User: The target is a TriTu family immunity protein from Lysinibacillus, possibly a single domain of it.

Target sequence: MQESENILKDFEEWFVTVGKSSLKSPSAFDIEHILRPNGNHYYCLKIDFESNNSIARLTLWGEKSVYLEAIDLKNDKNFINENYFFSDLKELINKVLQFIKQLNDKDKMRKQSSLK

Starting minibinder: MSRRERLSKISEESFSTFDDADEALDFIAEIDEEVAEELREALEGLTPPLDITAMRTGGVIHVAVEDENDRVVTVQMQLEGDKVVDHRITVLQ

Folding the sequences together gives this model.
């Protein structure tokens, strides 16, 4: 139980101090801690992401599972829908950085410029 | 469109609680009887009263069962349509 809480706390600390800087402007996020009904432990960590062209969610559980989802706001289609079990924080961070890159790439693929 | 309206395009997570293990097992059995039997076996060591929460988010259903001694058993099911395509039961100490 305490090891499972450590992964949620360690990941949040990494995200707030390091990982969030990988998001390109103008992206926003919101972190929610979901507790168990008896209040003793975290049930999961949820991070919602919003950009001009996508919305996304990361859900992280203490038994080392992460669920990643993203929806393209132009066509309302899900373009990321992935559930992973991971072994340690390093593996989780790598998957989350790949997720963030996919979100950033989605915004880059949306061109608004006119022909010159 | 407000932030709340844009975020609603992601499947809203939903939560349920159960009064006892039999209710939770019935819920799981409606989805996949074999997963329910695996969970039943994992729950045999827990001491009532149980605190049981289920979360559905997108194609994932997660159920956590905690007993009075802070022992926890979880089941996670990954769904494609109405079928379980992967699951894991975890016993936490």
């Amino acid at each position: 139980m305490q090891e499972s809480e450590n992964i949620l706390k360690d990941f949040e600390e990494w995200f707030v101090t390091v990982g969030k800087s990988s998001l390109k402007s103008p992206s926003a996020f919101d972190i929610e801690h979901i507790l168990r009904p008896n209040g003793n432990h975290y049930y999961c960590l949820k991070i919602d992401f919003e950009s001009n062209n996508s919305i996304a969610r990361l859900t992280l559980w203490g038994e080392k599972s992460v669920y990643l989802e993203a929806i393209d706001l132009k066509n309302d289609k899900n373009f990321i829908n992935e559930n992973y079990f991971f072994s340690d924080l390093k593996e989780l961070i790598n998957k989350v950085l790949q997720f963030i890159k996919q979100l950033n790439d989605k915004d880059k693929m949306r061109k608004q410029s006119s022909l010159k | 469109m407000s932030r709340r309206e844009r975020l609603s395009k992601i499947s809203e997570e939903s939560f349920s609680t159960f009064d006892d293990a039999d209710e939770a097992l019935d819920f799981i059995a409606e989805i996949d009887e074999e997963v329910a039997e695996e969970l039943r076996e994992a729950l045999e060591g827990l001491t009532p009263p149980l605190d049981i929460t289920a979360m559905r988010t997108g194609g994932v259903i997660h159920v956590a069962v905690e007993d009075e001694n802070d022992r926890v058993v979880t089941v996670q099911m990954q769904l494609e349509g109405d079928k379980v395509v992967d699951h894991r039961i975890t016993v936490l100490q």

What is the site like?

Expert: It lies mostly on the target's strands, where aromatic Y43, W61, Y67 and F85 and aliphatic I55 and I71 sit among charged residues such as E50, R57 and E63. All structures and effects here come from a structure prediction model, so real binding may differ.

User: What does T to D at position 57 of the binder do?

Expert: T57, on strand 2, rests against target W61 and Y67. The mutant is predicted to bind worse. Aspartate forms a salt bridge with target K46, but leaves both rings and sits near target E69. Lost packing and charge repulsion probably outweigh the new pairing.

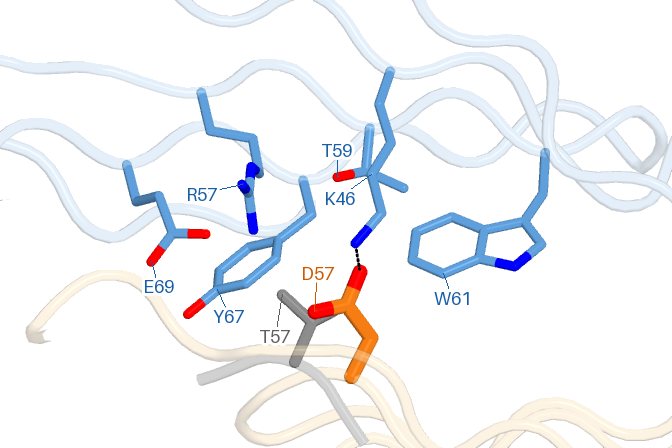
T to D at position 57, with the old side chain gray, the new one orange, and target residues including K46, W61, Y67 and E69 blue. Here and below, any dashes link polar atoms that lie close in one sampled model; the text goes by what most predictions agree on, which may be fewer bonds.

User: And H to N at position 62?

Expert: H62, on strand 3, hydrogen bonds to target Y43 and E63 and packs against both and W61. Predicted binding is about the same, so histidine stays. Asparagine keeps the W61 contact and E63 bond but loses Y43. New bonds from binder S11 to target E69 may compensate.

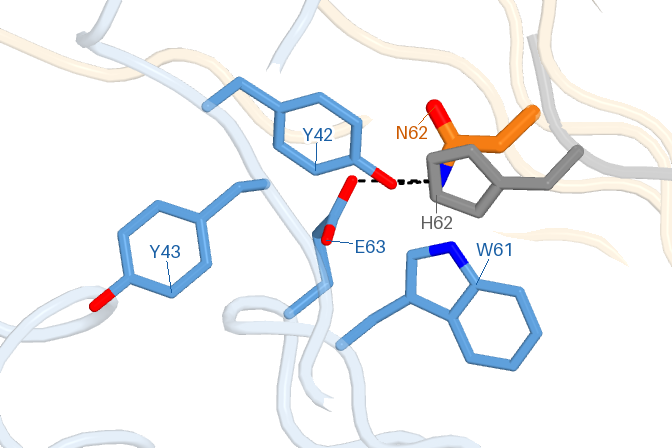
H to N at position 62, beside target Y43, W61 and E63.

User: What about A to L at position 64?

Expert: A64, also on strand 3, touches only target Y43. This mutant is predicted to bind better and becomes the working design. Leucine keeps Y43 and also reaches target R36, apparently filling space that a methyl group leaves open.

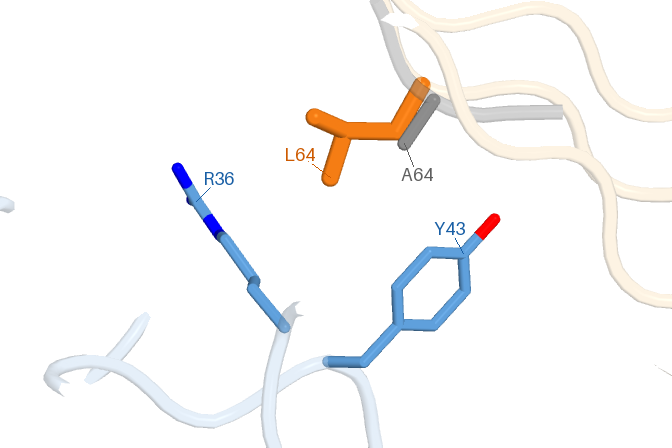
A to L at position 64, with target R36 and Y43.

User: How does V to L at position 60 fare?

Expert: V60, on strand 3, contacts target W61, Y67 and N83. The prediction is essentially unchanged, and valine remains. Leucine holds both rings but loses N83. Binder M55 and T57 gain hydrogen bonds while binder M55 and Q76 lose target W61, perhaps an even trade.

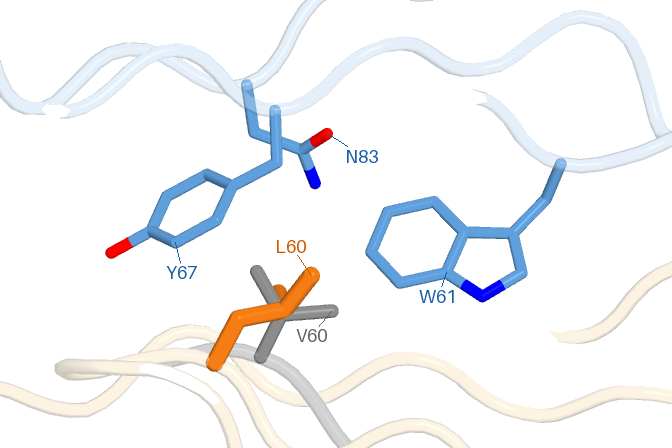
V to L at position 60, with target W61, Y67 and N83.

User: Suppose H to V at position 62 comes with Q to F at position 76?

Expert: H62 bonds to target Y43 and E63. Q76, on strand 4, bonds to target S65 and N83 and touches W61 and F85. The pair is predicted to bind worse. Valine retains only W61, while phenylalanine lies against target W61, E63, S65 and F85. Losing the hydrogen bonds at both positions is a plausible cause, though neither mutation is isolated.

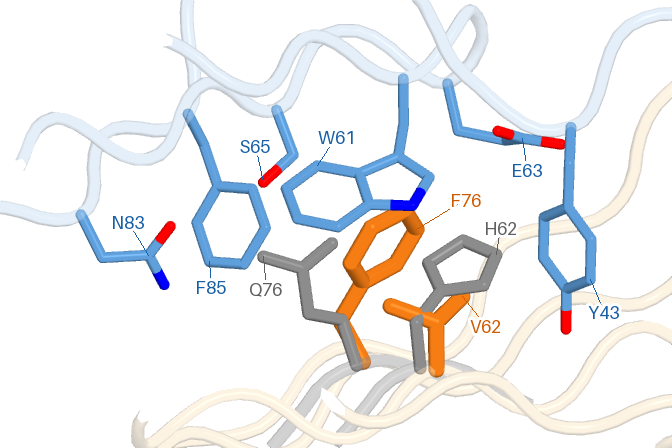
H to V at position 62 and Q to F at position 76, amid target Y43, W61, E63, S65 and F85.

User: What happens with I to D at position 10?

Expert: I10, in the loop after helix 1, nestles against target I55, A56, R57 and I71. With aspartate, the design is predicted to bind worse. The new residue only grazes I71, and binder R3 and R6 lose their salt bridges to target E50. A short, charged group likely suits this largely nonpolar patch poorly.

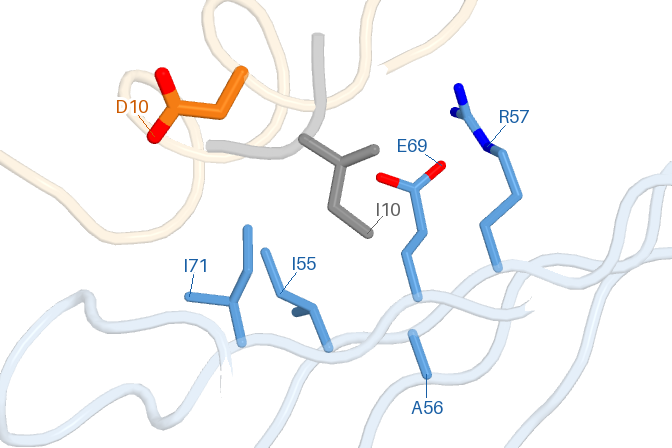
I to D at position 10, with target I55, A56, R57 and I71.

User: And R to N at position 3 with K to Y at position 9?

Expert: Both sit on helix 1. R3 forms a salt bridge with target E50, and K9 forms one with target D76 while touching I55 and L73. This combination is predicted to bind worse. Asparagine hydrogen bonds to E50 and touches I55 and L73, but tyrosine finds no stable partner, and binder R6 switches from E50 to D76. Removing positive charges beside these acidic residues may explain the result.

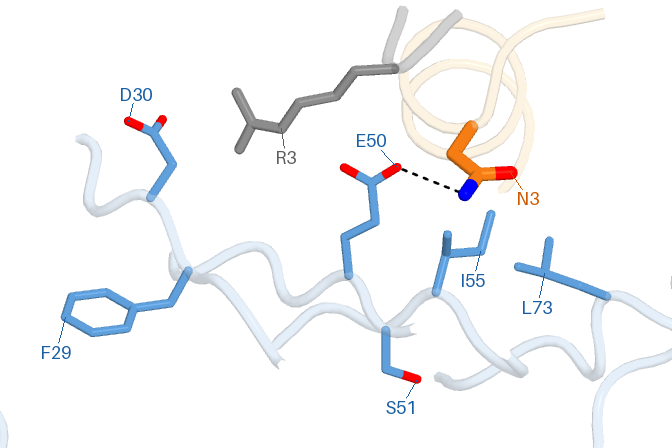
R to N at position 3, near target E50, I55 and L73.

User: What of L to M at position 7 plus G to R at position 59?

Expert: L7, on helix 1, touches target D48 and I55, and loop residue G59 makes a backbone hydrogen bond to target Y67. The mutant is predicted to bind better, so both mutations join the working design. The old contacts persist, with methionine adding target E50 and arginine adding target N81. The longer reach of either could be responsible.

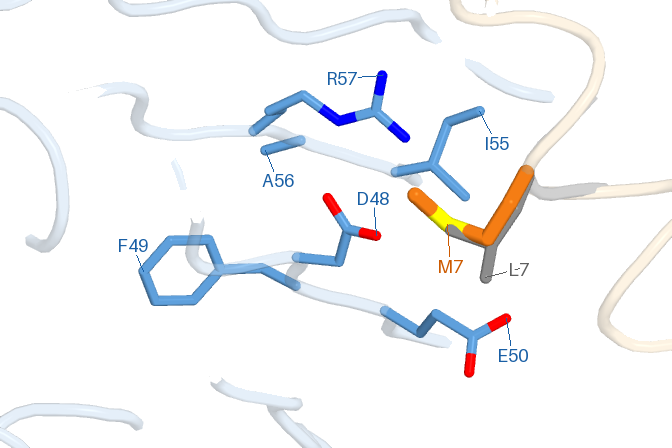
L to M at position 7, near target D48, E50 and I55.

User: What does H to N at position 62 do in this working design?

Expert: H62 still bonds to target Y43 and E63 and packs against them and W61. Here the mutant is predicted to bind better, and N62 is carried forward. Asparagine now preserves the bonds to both Y43 and E63, giving up only the packing against E63. Keeping Y43 may be what separates this from the earlier neutral result, though the contacts do not show how the intervening mutations allow it.

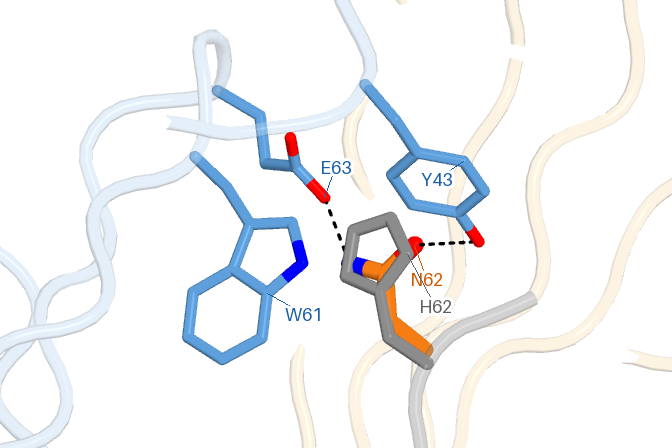
H to N at position 62, with target Y43, W61 and E63.

User: How about T to M at position 57?

Expert: T57 lies against target W61 and Y67. With methionine there, the design is predicted to bind far worse. It keeps both rings and adds target T59, yet binder K9 loses its packing against target I55, L73 and D76. The extra bulk may shift how the binder sits.

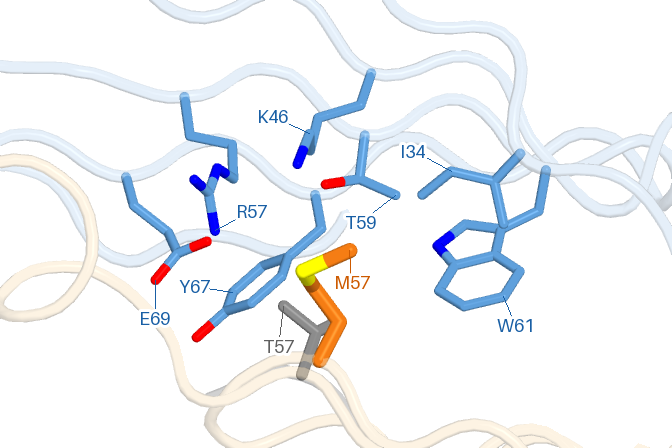
T to M at position 57, with target T59, W61 and Y67.

User: And T to L at position 57 with V to L at position 60?

Expert: Both original residues touch target W61 and Y67, and V60 also meets target N83. This mutant is predicted to bind far worse. Those contacts survive and L57 adds target T59, but binder K9 and E13 lose some packing. Since leucine at 60 is neutral in an earlier design, bulk at 57 is the likelier cause.

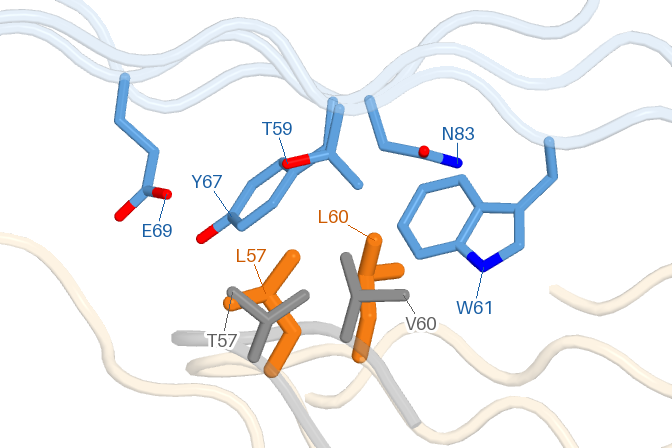
T to L at position 57 and V to L at position 60, with target T59, W61, Y67 and N83.

User: What follows from T to R at position 74 and Q to S at position 78?

Expert: On strand 4, T74 touches and hydrogen bonds to target E63, as Q78 does with target N83. The double mutant is predicted to bind far worse. Arginine forms a salt bridge with E63, while serine scarcely reaches N83. The lost N83 bonds, the larger residue at 74, or both may cost more than the bridge returns.

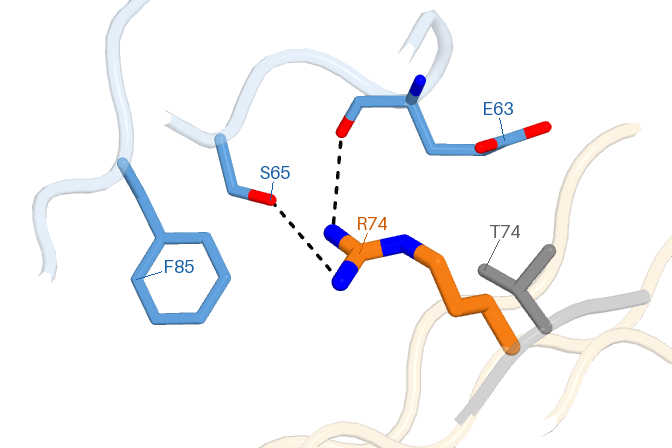
T to R at position 74, near target E63, S65 and F85.

User: What about T to L at position 57 with T to K at position 74?

Expert: T57 contacts target W61 and Y67, and T74 bonds to target E63. Together the mutations give a design predicted to bind far worse. Leucine trades the rings for target R57 and T59, lysine pairs with E63, and binder K9 again loses packing. Both positions may prefer compact residues, but their effects cannot be separated here.

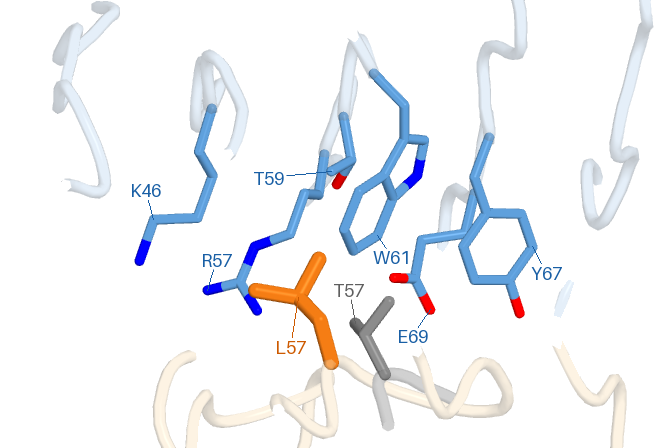
T to L at position 57, with target R57, T59, W61 and Y67.

User: And K to F at position 9 with I to L at position 10?

Expert: K9 pairs with target D76 and touches I55 and L73, while I10 covers target I55, A56, R57 and I71. The mutant is predicted to bind far worse. Leucine keeps its patch and adds target E69, but phenylalanine only rests against D76. Binder R59 and Q76 also lose hydrogen bonds to target Y67 and N83, respectively. Losing lysine's salt bridge plausibly matters, though leucine may contribute.

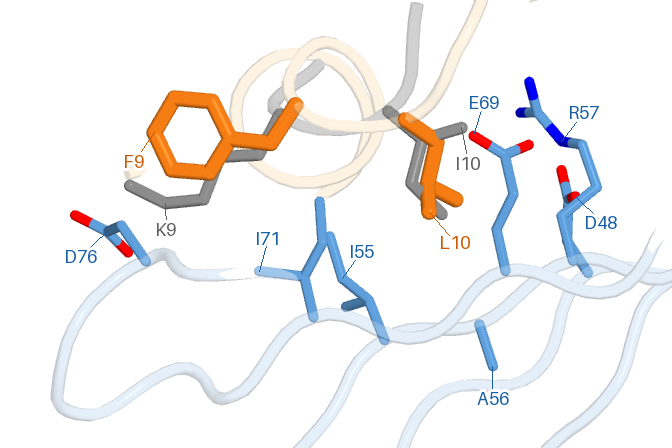
K to F at position 9 and I to L at position 10, with target I55, R57, I71 and D76.

User: How do V to I at position 72 and Q to N at position 76 fare?

Expert: On strand 4, V72 only brushes target R36, while Q76 bonds to target S65 and N83 and touches W61 and F85. The pair is predicted to bind better and enters the working design. Isoleucine makes only glancing contact with target Q2 and S4. Asparagine keeps the N83 bond and packs against S65 and F85. Binder R88 gains bonds to the backbone of target E63 and K64, although binder T74 and Q78 lose hydrogen bonds. A shorter residue at 76 may let R88 settle closer, but neither mutation can be credited alone.

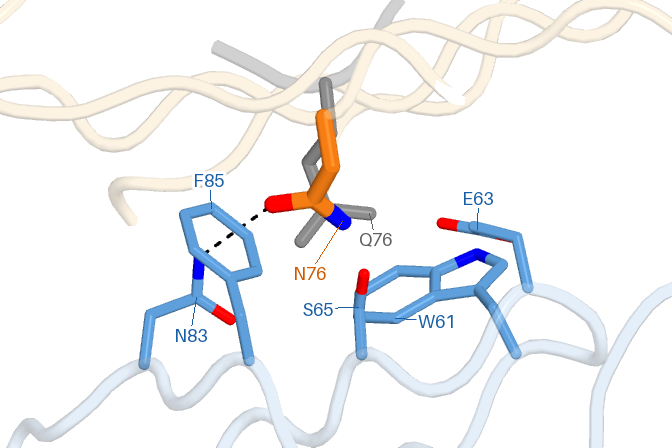
Q to N at position 76, with target S65, N83 and F85.

User: What about V to F at position 60 with N to H at position 62?

Expert: V60 touches target W61, Y67 and N83, and N62 bonds to target Y43 and E63. This mutant is predicted to bind far worse. Phenylalanine keeps the same partners and histidine adds a bond to W61, but binder T57 loses W61 and binder N76 loses its N83 bond. Two larger side chains may crowd the area around W61.

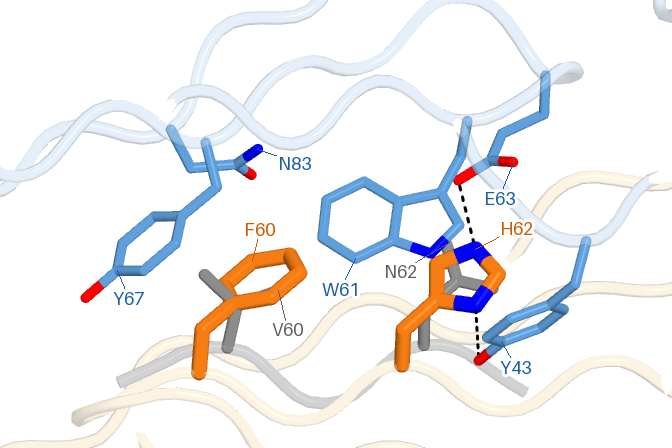
V to F at position 60 and N to H at position 62, with target Y43, W61, E63, Y67 and N83.

User: Which design comes out best overall?

Expert: It is this one: MSRRERMSKISEESFSTFDDADEALDFIAEIDEEVAEELREALEGLTPPLDITAMRTGRVINVLVEDENDRIVTVNMQLEGDKVVDHRITVLQ

It carries M7, R59, N62, L64, I72 and N76. It is predicted to bind far better than the starting design, and its interface is modelled with confidence.

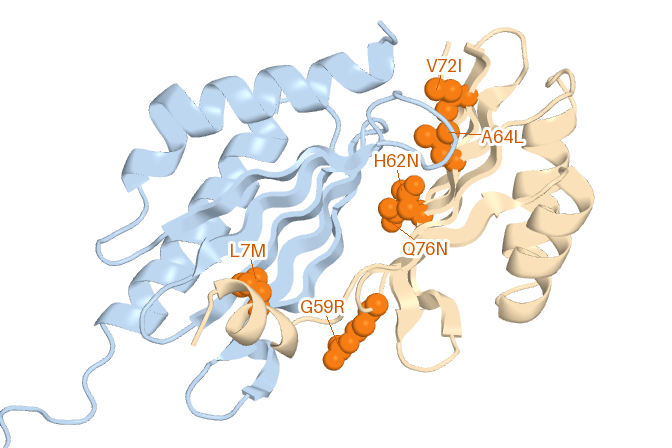
The final complex, with the target pale blue, the binder pale orange and the mutated side chains as orange spheres.

User: So what does this target want from a binder?

Expert: The predictions favor nonpolar cover for target Y43, W61 and Y67, supplied by binder F15, M55, V60 and L64, alongside a small threonine at 57. They also favor compact polar residues nearby, with binder N62 bonding to target Y43 and E63, and binder N76 to target N83. Around helix 1, they favor positive residues at 3, 6 and 9 facing target E50 and D76, and hydrophobic ones at 7 and 10 against target I55.

They disfavor aspartate at binder position 10 or 57 and larger side chains at 57. On the less certain evidence of paired mutations, they also disfavor aromatics at 9, 60 or 76, long positive residues at 74, and serine at 78. An added contact or salt bridge is not enough to improve predicted binding, since it can come at the expense of contacts elsewhere.